Researcher: The target is a bacterial DUF4326 domain-containing protein.

Target sequence: MTAPRRVQRTRKAGQPGIPDGARYVGRPTRWGNPFRISHDRRGPVVHCPDGSELFGFADDANARDWAVAEFRVWIREPEQADLLAAARRALAGRDLACWCAVPAEGEPDHCHAAVLLQISNSPAEASS

Starting binder: MRRRTRRRRRDREYERLARRQIEKKYEQMQRASSRKSDKLRRRIVRFLLHILRKNRPFGSSFIELIERLLRALLQ

Predicted structure:
């Protein structure tokens, strides 16, 4: 009866650090967020999948929130139809692991894995 | 007073970088194909709304630029 959860991948000597039964969805897997964040004198820079860049974010959290929001839009675009279908098949019912810390109970999860969790397990994905 | 000057200089530099970026993206949008232009336009709109939500102390002329661009991009 347990609904799938977002879990954290941790550093473990000699082991991948992924909780039993969980699927790792970070980079470099195909489930990773392609909106990459780097840093230079402009502050955080988000590198979009089309090769363009955006900067001017207030801080790292601001840039990450934008990159995750854009991932949510991007994964639903027609060009990602095969990837989205594959995610629903492979990730539904599974706990999803990423390096990101898991939020406290009741707090929002700022990780792209939360987007995948919602997309893969949501009955509201039907066009009704 | 020198503390305030230092803060204003950093805010002005941030504003200049953001303005340059916005102008560059608008130019890129104008050169792109019709479908690619629509996707880029929507991304720029979401970006502009996102940075406005953070309540940075932007100058009034920069706010006016963002509002003017949002109006143009949403029509």

Modeller: All structures and outcomes here are computed predictions, not laboratory measurements.

Researcher: In the starting binder, our template, helix 2's Arg43 forms salt bridges with target Asp50 and Glu70 and rests on Phe35, Cys48 and Trp66. Binder Phe47 sits against target Leu54, Phe57 and Trp66. How does Arg43Gln with Phe47Leu affect binding?

Modeller: Predicted binding strength falls sharply, and the mutant has no reliable placement on the target. Losing the charge, the aromatic ring or both could be responsible.

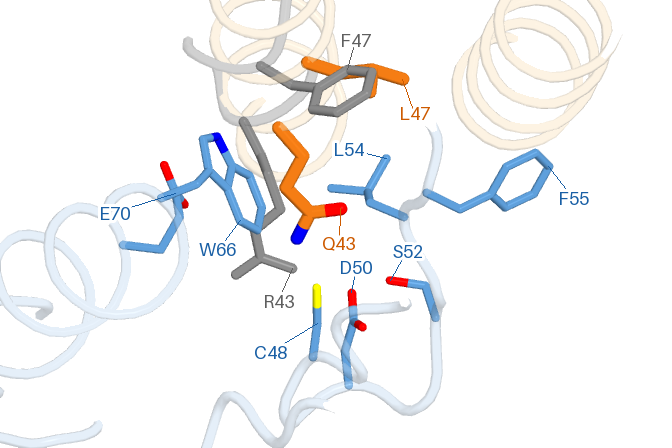
Arg43Gln and Phe47Leu overlaid on the template pose near target Asp50, Trp66 and Glu70, with old side chains gray, new ones orange and target residues blue. In every panel, a dashed line is a polar contact in that particular model; the text follows the consensus of the predictions, so the two can differ.

Researcher: Binder Gln21, in helix 1, lies against target Leu54 and Phe55 and hydrogen-bonds to the latter's backbone. Helix 2's Arg35 has no steady contact. Would you agree that Gln21His with Arg35Lys makes a better binder?

Modeller: I disagree; it is predicted to bind far worse, with no dependable pose. A rigid histidine ring may fit poorly against that backbone, though its effect isn't isolated.

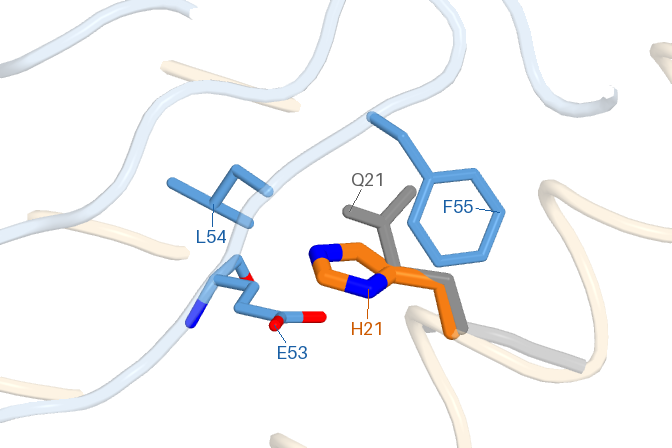
Gln21His overlaid on the template pose beside target Glu53, Leu54 and Phe55.

Researcher: Arg43Gly and Phe47Tyr alter two binder residues touching target Trp66. Should we expect improvement?

Modeller: No, expect a steep decline, with no clear docking position. Glycine removes the salt bridges and can loosen a helix, while tyrosine brings a hydroxyl to a hydrophobic patch. Either might hurt.

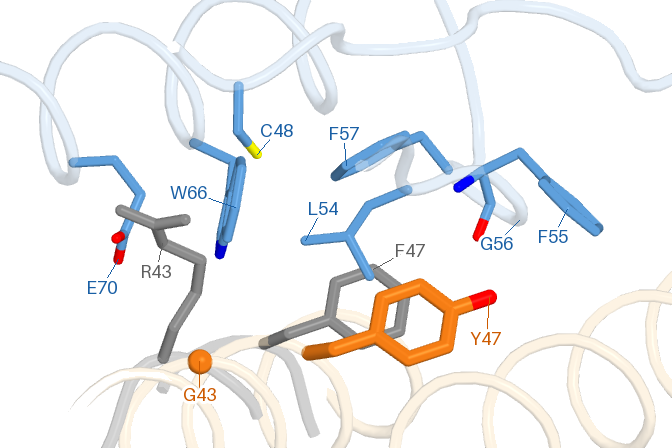
Arg43Gly and Phe47Tyr overlaid on the template pose near target Leu54, Trp66 and Glu70.

Researcher: Binder Arg46, in helix 2, pairs with target Glu70 and touches Val73. Does Arg46Lys strengthen the hold when Phe47Ala also removes the neighbouring ring?

Modeller: No, modelled binding gets much weaker and the pose becomes uncertain. Alanine probably leaves the hydrophobic patch uncovered, and the shorter lysine may add to the loss.

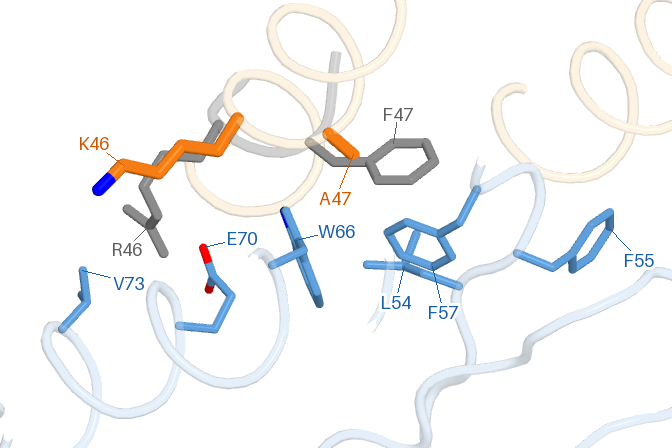
Phe47Ala and Arg46Lys overlaid on the template pose near target Phe57, Trp66, Glu70 and Val73.

Researcher: Binder His50, in helix 2, nestles among target Phe57, Asn62, Asp65 and Trp66, hydrogen-bonding to Asn62's side chain and backbone. What is the impact of His50Leu together with Gln21Val, beside target Phe55?

Modeller: Computed binding strength drops greatly, and no convincing complex emerges. Neither new side chain can form hydrogen bonds, which plausibly matters at one or both sites.

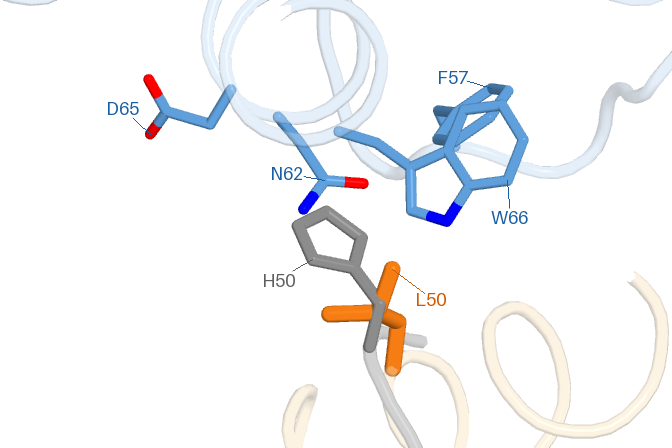
His50Leu overlaid on the template pose among target Phe57, Asn62, Asp65 and Trp66.

Researcher: In binder helix 1, Leu17 grazes target Arg41 and Phe55. Binder loop residue Arg56 touches target Ala58 and hydrogen-bonds to its backbone. Suppose I claim Leu17Tyr with Arg56Gln beats the template.

Modeller: I disagree; predicted binding is far worse, without a trustworthy pose. Tyrosine might crowd the interface, or glutamine might lose the loop's contact.

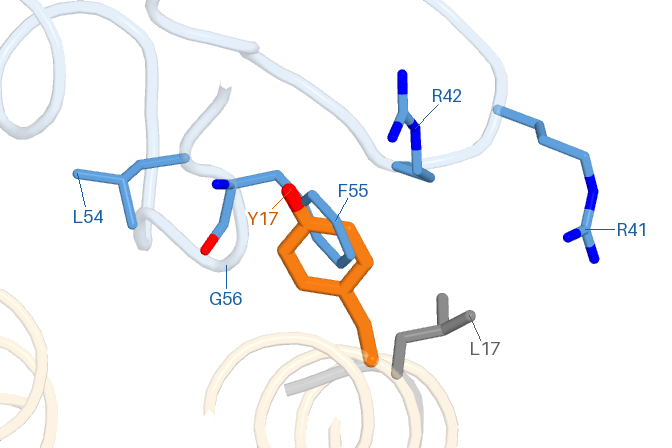
Leu17Tyr overlaid on the template pose near target Arg41, Arg42 and Phe55.

Researcher: Should the binder improve with Arg35Asn, at a position without a steady partner, and His50Leu, which replaces the ring bonded to target Asn62?

Modeller: No, expect a large decline, again with uncertain placement. Both mutants carrying His50Leu fare badly, which casts suspicion on losing the histidine, although neither tests that alone.

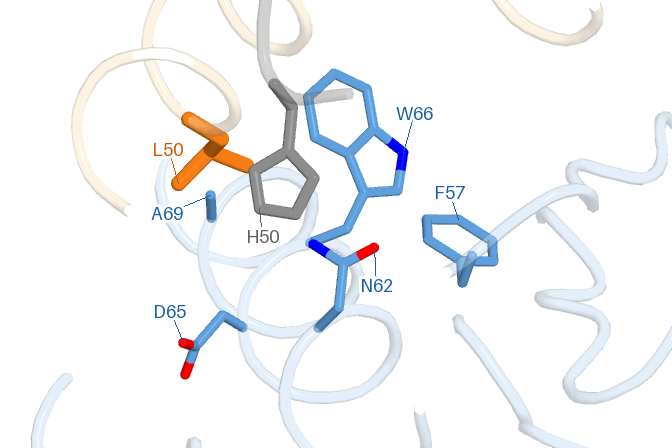
His50Leu with target Phe57, Asn62, Asp65, Trp66 and Ala69.

Researcher: Binder Ala18, in helix 1, only brushes target Phe55, while binder Arg43 bridges target Asp50 and Glu70. Does Ala18Leu with Arg43Lys tighten the grip?

Modeller: No, predicted binding stays roughly where it was, so the template stands. Leu18 rests on target Gly56. Lys43 keeps target Asp50 and Trp66 and hydrogen-bonds to Ser52, but loses Glu70, Phe35 and Cys48. Retaining a positive charge may suffice, or the leucine may offset a loss.

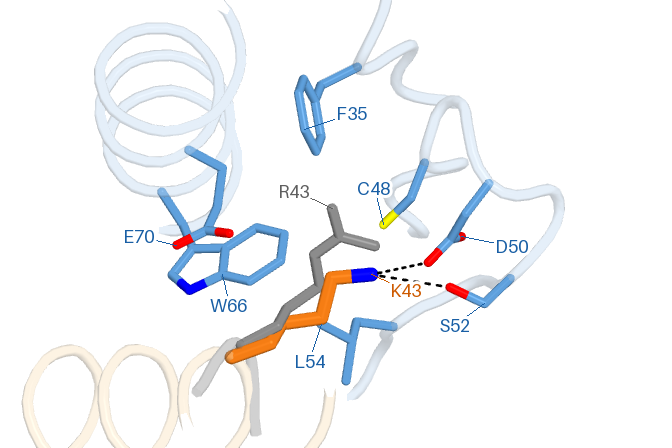
Arg43Lys with target Asp50, Ser52, Trp66 and Glu70.

Researcher: Binder Tyr14, in helix 1, lies on target Gly56 and hydrogen-bonds to its backbone. What does Tyr14Phe do alongside Phe47Leu at the hydrophobic patch?

Modeller: Predicted binding strength decreases, and the binder sits differently. Phe14 has no stable contact, and Leu47 meets target Ala69, Glu70 and Val73 instead. The lost hydroxyl or the ring at 47 may help set the original pose.

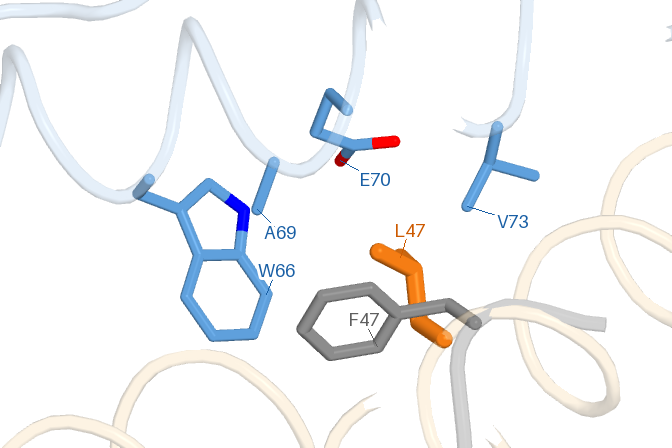
Phe47Leu near target Ala69, Glu70 and Val73, with the template overlaid on the new pose.

Researcher: Arg43Tyr and His50Val replace binder residues bonded to target Asp50, Glu70 and Asn62. This mutant binds better: agree or disagree?

Modeller: Disagree; it is computed to bind far worse and finds no clear position. Tyrosine cannot supply the positive charge, nor valine the hydrogen bonds, so two polar anchors are probably lost together.

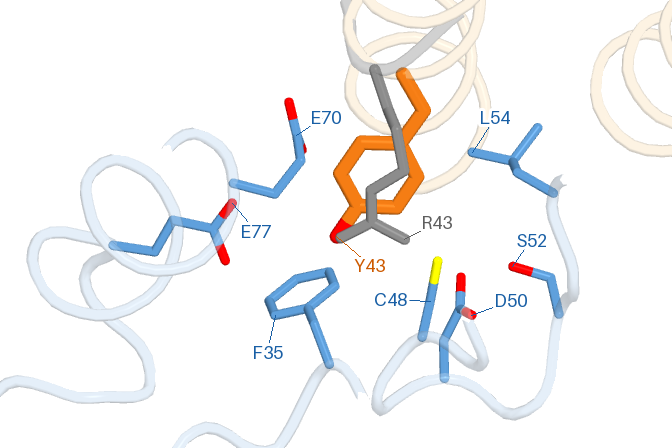
Arg43Tyr overlaid on the template pose near target Phe35, Asp50 and Glu70.

Researcher: Binder Lys25 skims target Ser52, Glu53 and Leu54, one helical turn from binder Gln21 on target Phe55. Should we expect improvement from Gln21Ser with Lys25Asn?

Modeller: No, expect a decline. The pose changes, with Ser21 hydrogen-bonding to target Asn62 and Asn25 lightly touching target Gly56 and Ala58. Either substitution could be behind the shift.

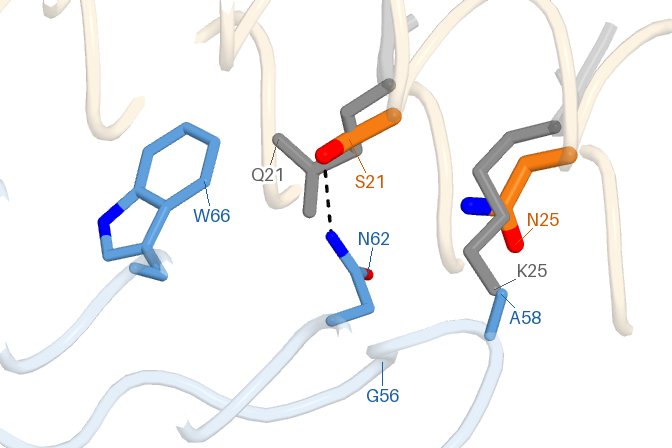
Gln21Ser and Lys25Asn near target Gly56, Ala58 and Asn62, with the template overlaid on the new pose.

Researcher: Binder Lys36, in helix 2, has no lasting contact. Does Lys36Arg strengthen the hold when paired with Gln21Ser beside target Phe55?

Modeller: Yes, predicted binding strengthens, and this mutant becomes the template. Ser21 keeps the packing and backbone hydrogen bond with target Phe55, and Arg36 forms a salt bridge with target Asp50. Binder Arg20 and Lys24 now also meet Phe55, and binder Leu17 meets target Arg42. The smaller serine may let helix 1 settle closer while arginine adds a charge pair, but I can't divide the credit.

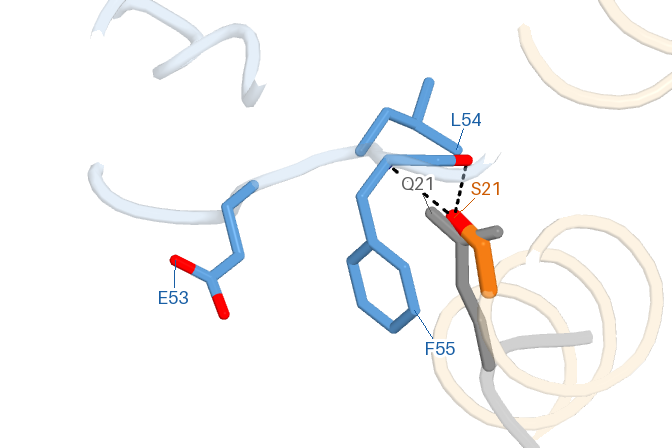
Gln21Ser beside target Glu53, Leu54 and Phe55.

Researcher: In this template, helix 1's Arg10 has no regular partner, and His50 still bonds to target Asn62. How does Arg10Ile with His50Phe affect binding?

Modeller: Modelled binding strength falls steeply, leaving no reliable pose. Phenylalanine lacks histidine's hydrogen-bonding nitrogens, so a ring alone may be insufficient, though Arg10Ile could contribute.

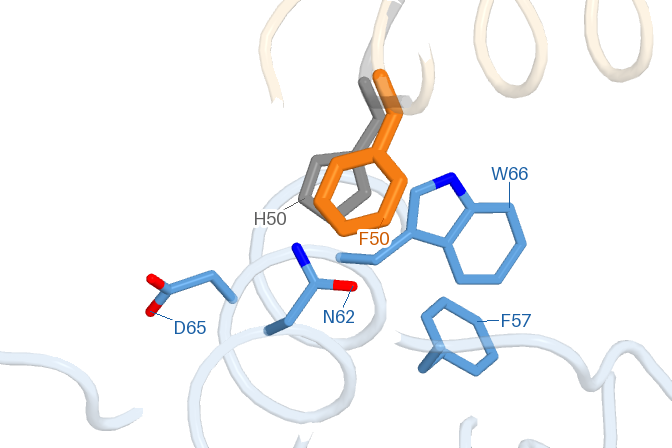
His50Phe overlaid on the template pose among target Phe57, Asn62, Asp65 and Trp66.

Researcher: Binder Ala18 sits at the fringe of target Phe55 and Gly56. Would you agree that Ala18Tyr, with His50Val beside target Asn62, outperforms the template?

Modeller: I disagree; expected binding is far worse, and the placement is unresolved. Losing histidine's hydrogen bonds is again a likely cause, and the bulky tyrosine may also crowd helix 1.

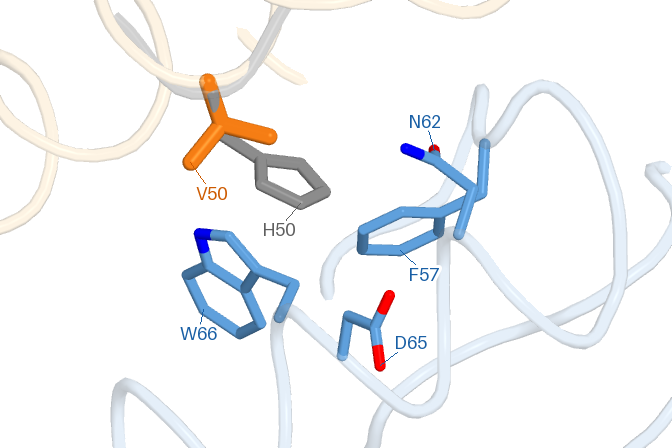
His50Val overlaid on the template pose among target Phe57, Asn62, Asp65 and Trp66.

Researcher: Binder Arg46 still contacts target Glu70 and Val73, while binder Arg56 now only grazes target Ala58. Should Arg46Leu with Arg56Ile help?

Modeller: No, expect a large decline, with no well-defined complex. Leucine cannot keep the Glu70 salt bridge, and removing two positive charges probably suits this acidic surface poorly.

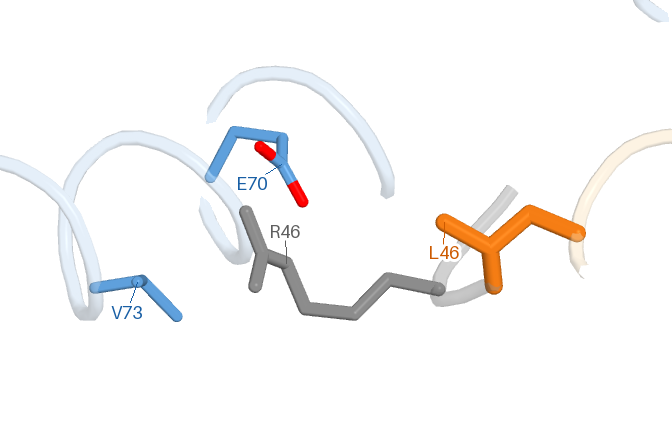
Arg46Leu overlaid on the template pose beside target Glu70 and Val73.

Researcher: Binder Tyr14 now lies along target Gly56, Phe57 and Ala58. Does Tyr14Phe, with Arg46Lys opposite target Glu70, strengthen binding?

Modeller: No, computed binding gets much weaker, without a dependable pose. Both substitutions are conservative, so the size of the loss is hard to explain. Arginine's reach and forked tip may matter beyond its charge, or the tyrosine hydroxyl may count.

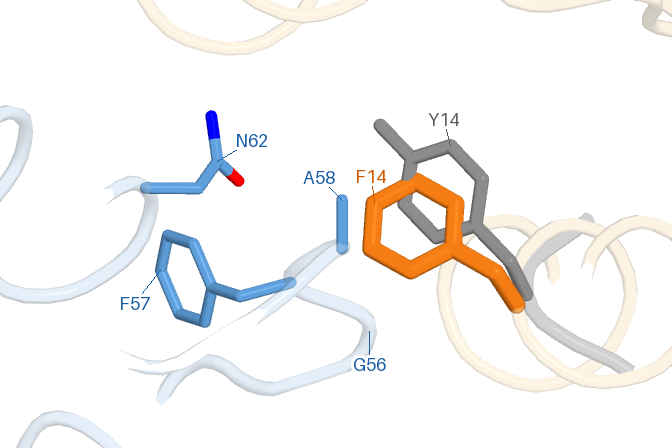
Tyr14Phe overlaid on the template pose near target Gly56, Phe57 and Ala58.

Researcher: Tyr14Thr shortens that same binder side chain, and Ile51Leu changes a helix 2 residue with no steady target contact. What is their impact?

Modeller: Predicted binding strength increases, and both join the template. Thr14 only brushes target Gly56, Phe57 and Ala58, and Leu51 gains no steady partner. Binder Arg43 even loses its contact with target Cys48 and its salt bridge to Asp50. The contacts don't explain this gain.

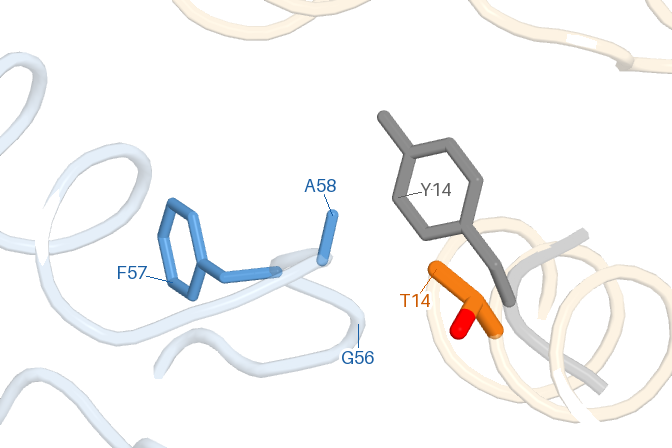
Tyr14Thr beside target Gly56, Phe57 and Ala58.

Researcher: Binder Lys39, in helix 2, forms salt bridges with target Glu77 and Glu79. Suppose I claim that Lys39Arg, with Thr14Val at that lightly touching position, makes a better binder.

Modeller: I disagree; it is predicted to bind far worse. Val14 meets target Phe55, and Arg39 keeps the Glu79 bridge but merely rests against Glu77. Binder Lys25 gains packing against target Ser52, but binder Lys24 leaves target Phe55 and the like-charged Arg42, and binder Gln28 loses a hydrogen bond to target Asp50. The lost bonds and packing may outweigh the gains, with either substitution responsible.

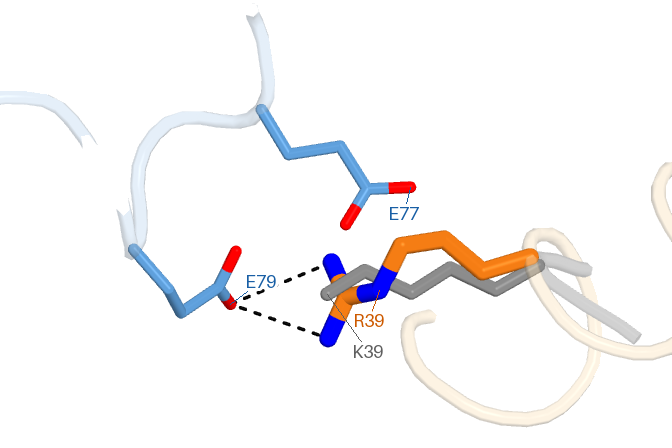
Lys39Arg beside target Glu77 and Glu79.

Researcher: Which design comes out best overall?

Modeller: The one carrying Tyr14Thr, Gln21Ser, Lys36Arg and Ile51Leu. It has a confidently modelled interface and is predicted to bind far better than the start.

Final binder: MRRRTRRRRRDRETERLARRSIEKKYEQMQRASSRRSDKLRRRIVRFLLHLLRKNRPFGSSFIELIERLLRALLQ

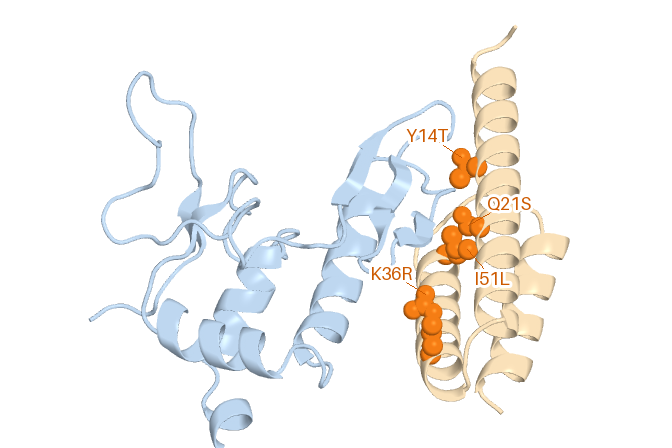
The final complex, with the target pale blue, the binder pale orange and side chains that differ from the start as orange spheres.

Researcher: What does this target want from a binder?

Modeller: The predictions favor a helix 2 that presents positive charges to the target's acids. Binder Arg36 pairs with target Asp50, Lys39 with Glu77 and Glu79, and Arg43 and Arg46 with Glu70, while the binder loop's Lys54 reaches target Asp65. They also favor aromatic Phe47 on the target's Leu54, Phe57 and Trp66 patch, and His50, whose polar ring both packs and hydrogen-bonds to target Asn62.

On helix 1, they favor a small hydrogen-bonding serine at 21 against the backbone of target Phe55, with binder Leu17, Arg20 and Lys24 gathered around that residue. Binder Lys25 and Gln28 add hydrogen bonds to target Ser52 and Asp50, and position 14 needs no large ring.

They argue against replacing binder Phe47, making position 50 nonpolar, or removing the charge at 43 or 46. Even swapping lysine and arginine needs care: mutants with that swap hold level at 43 and improve at 36, but fall sharply at 39 and 46. Since every substitution comes with a partner, each single-position preference remains an inference.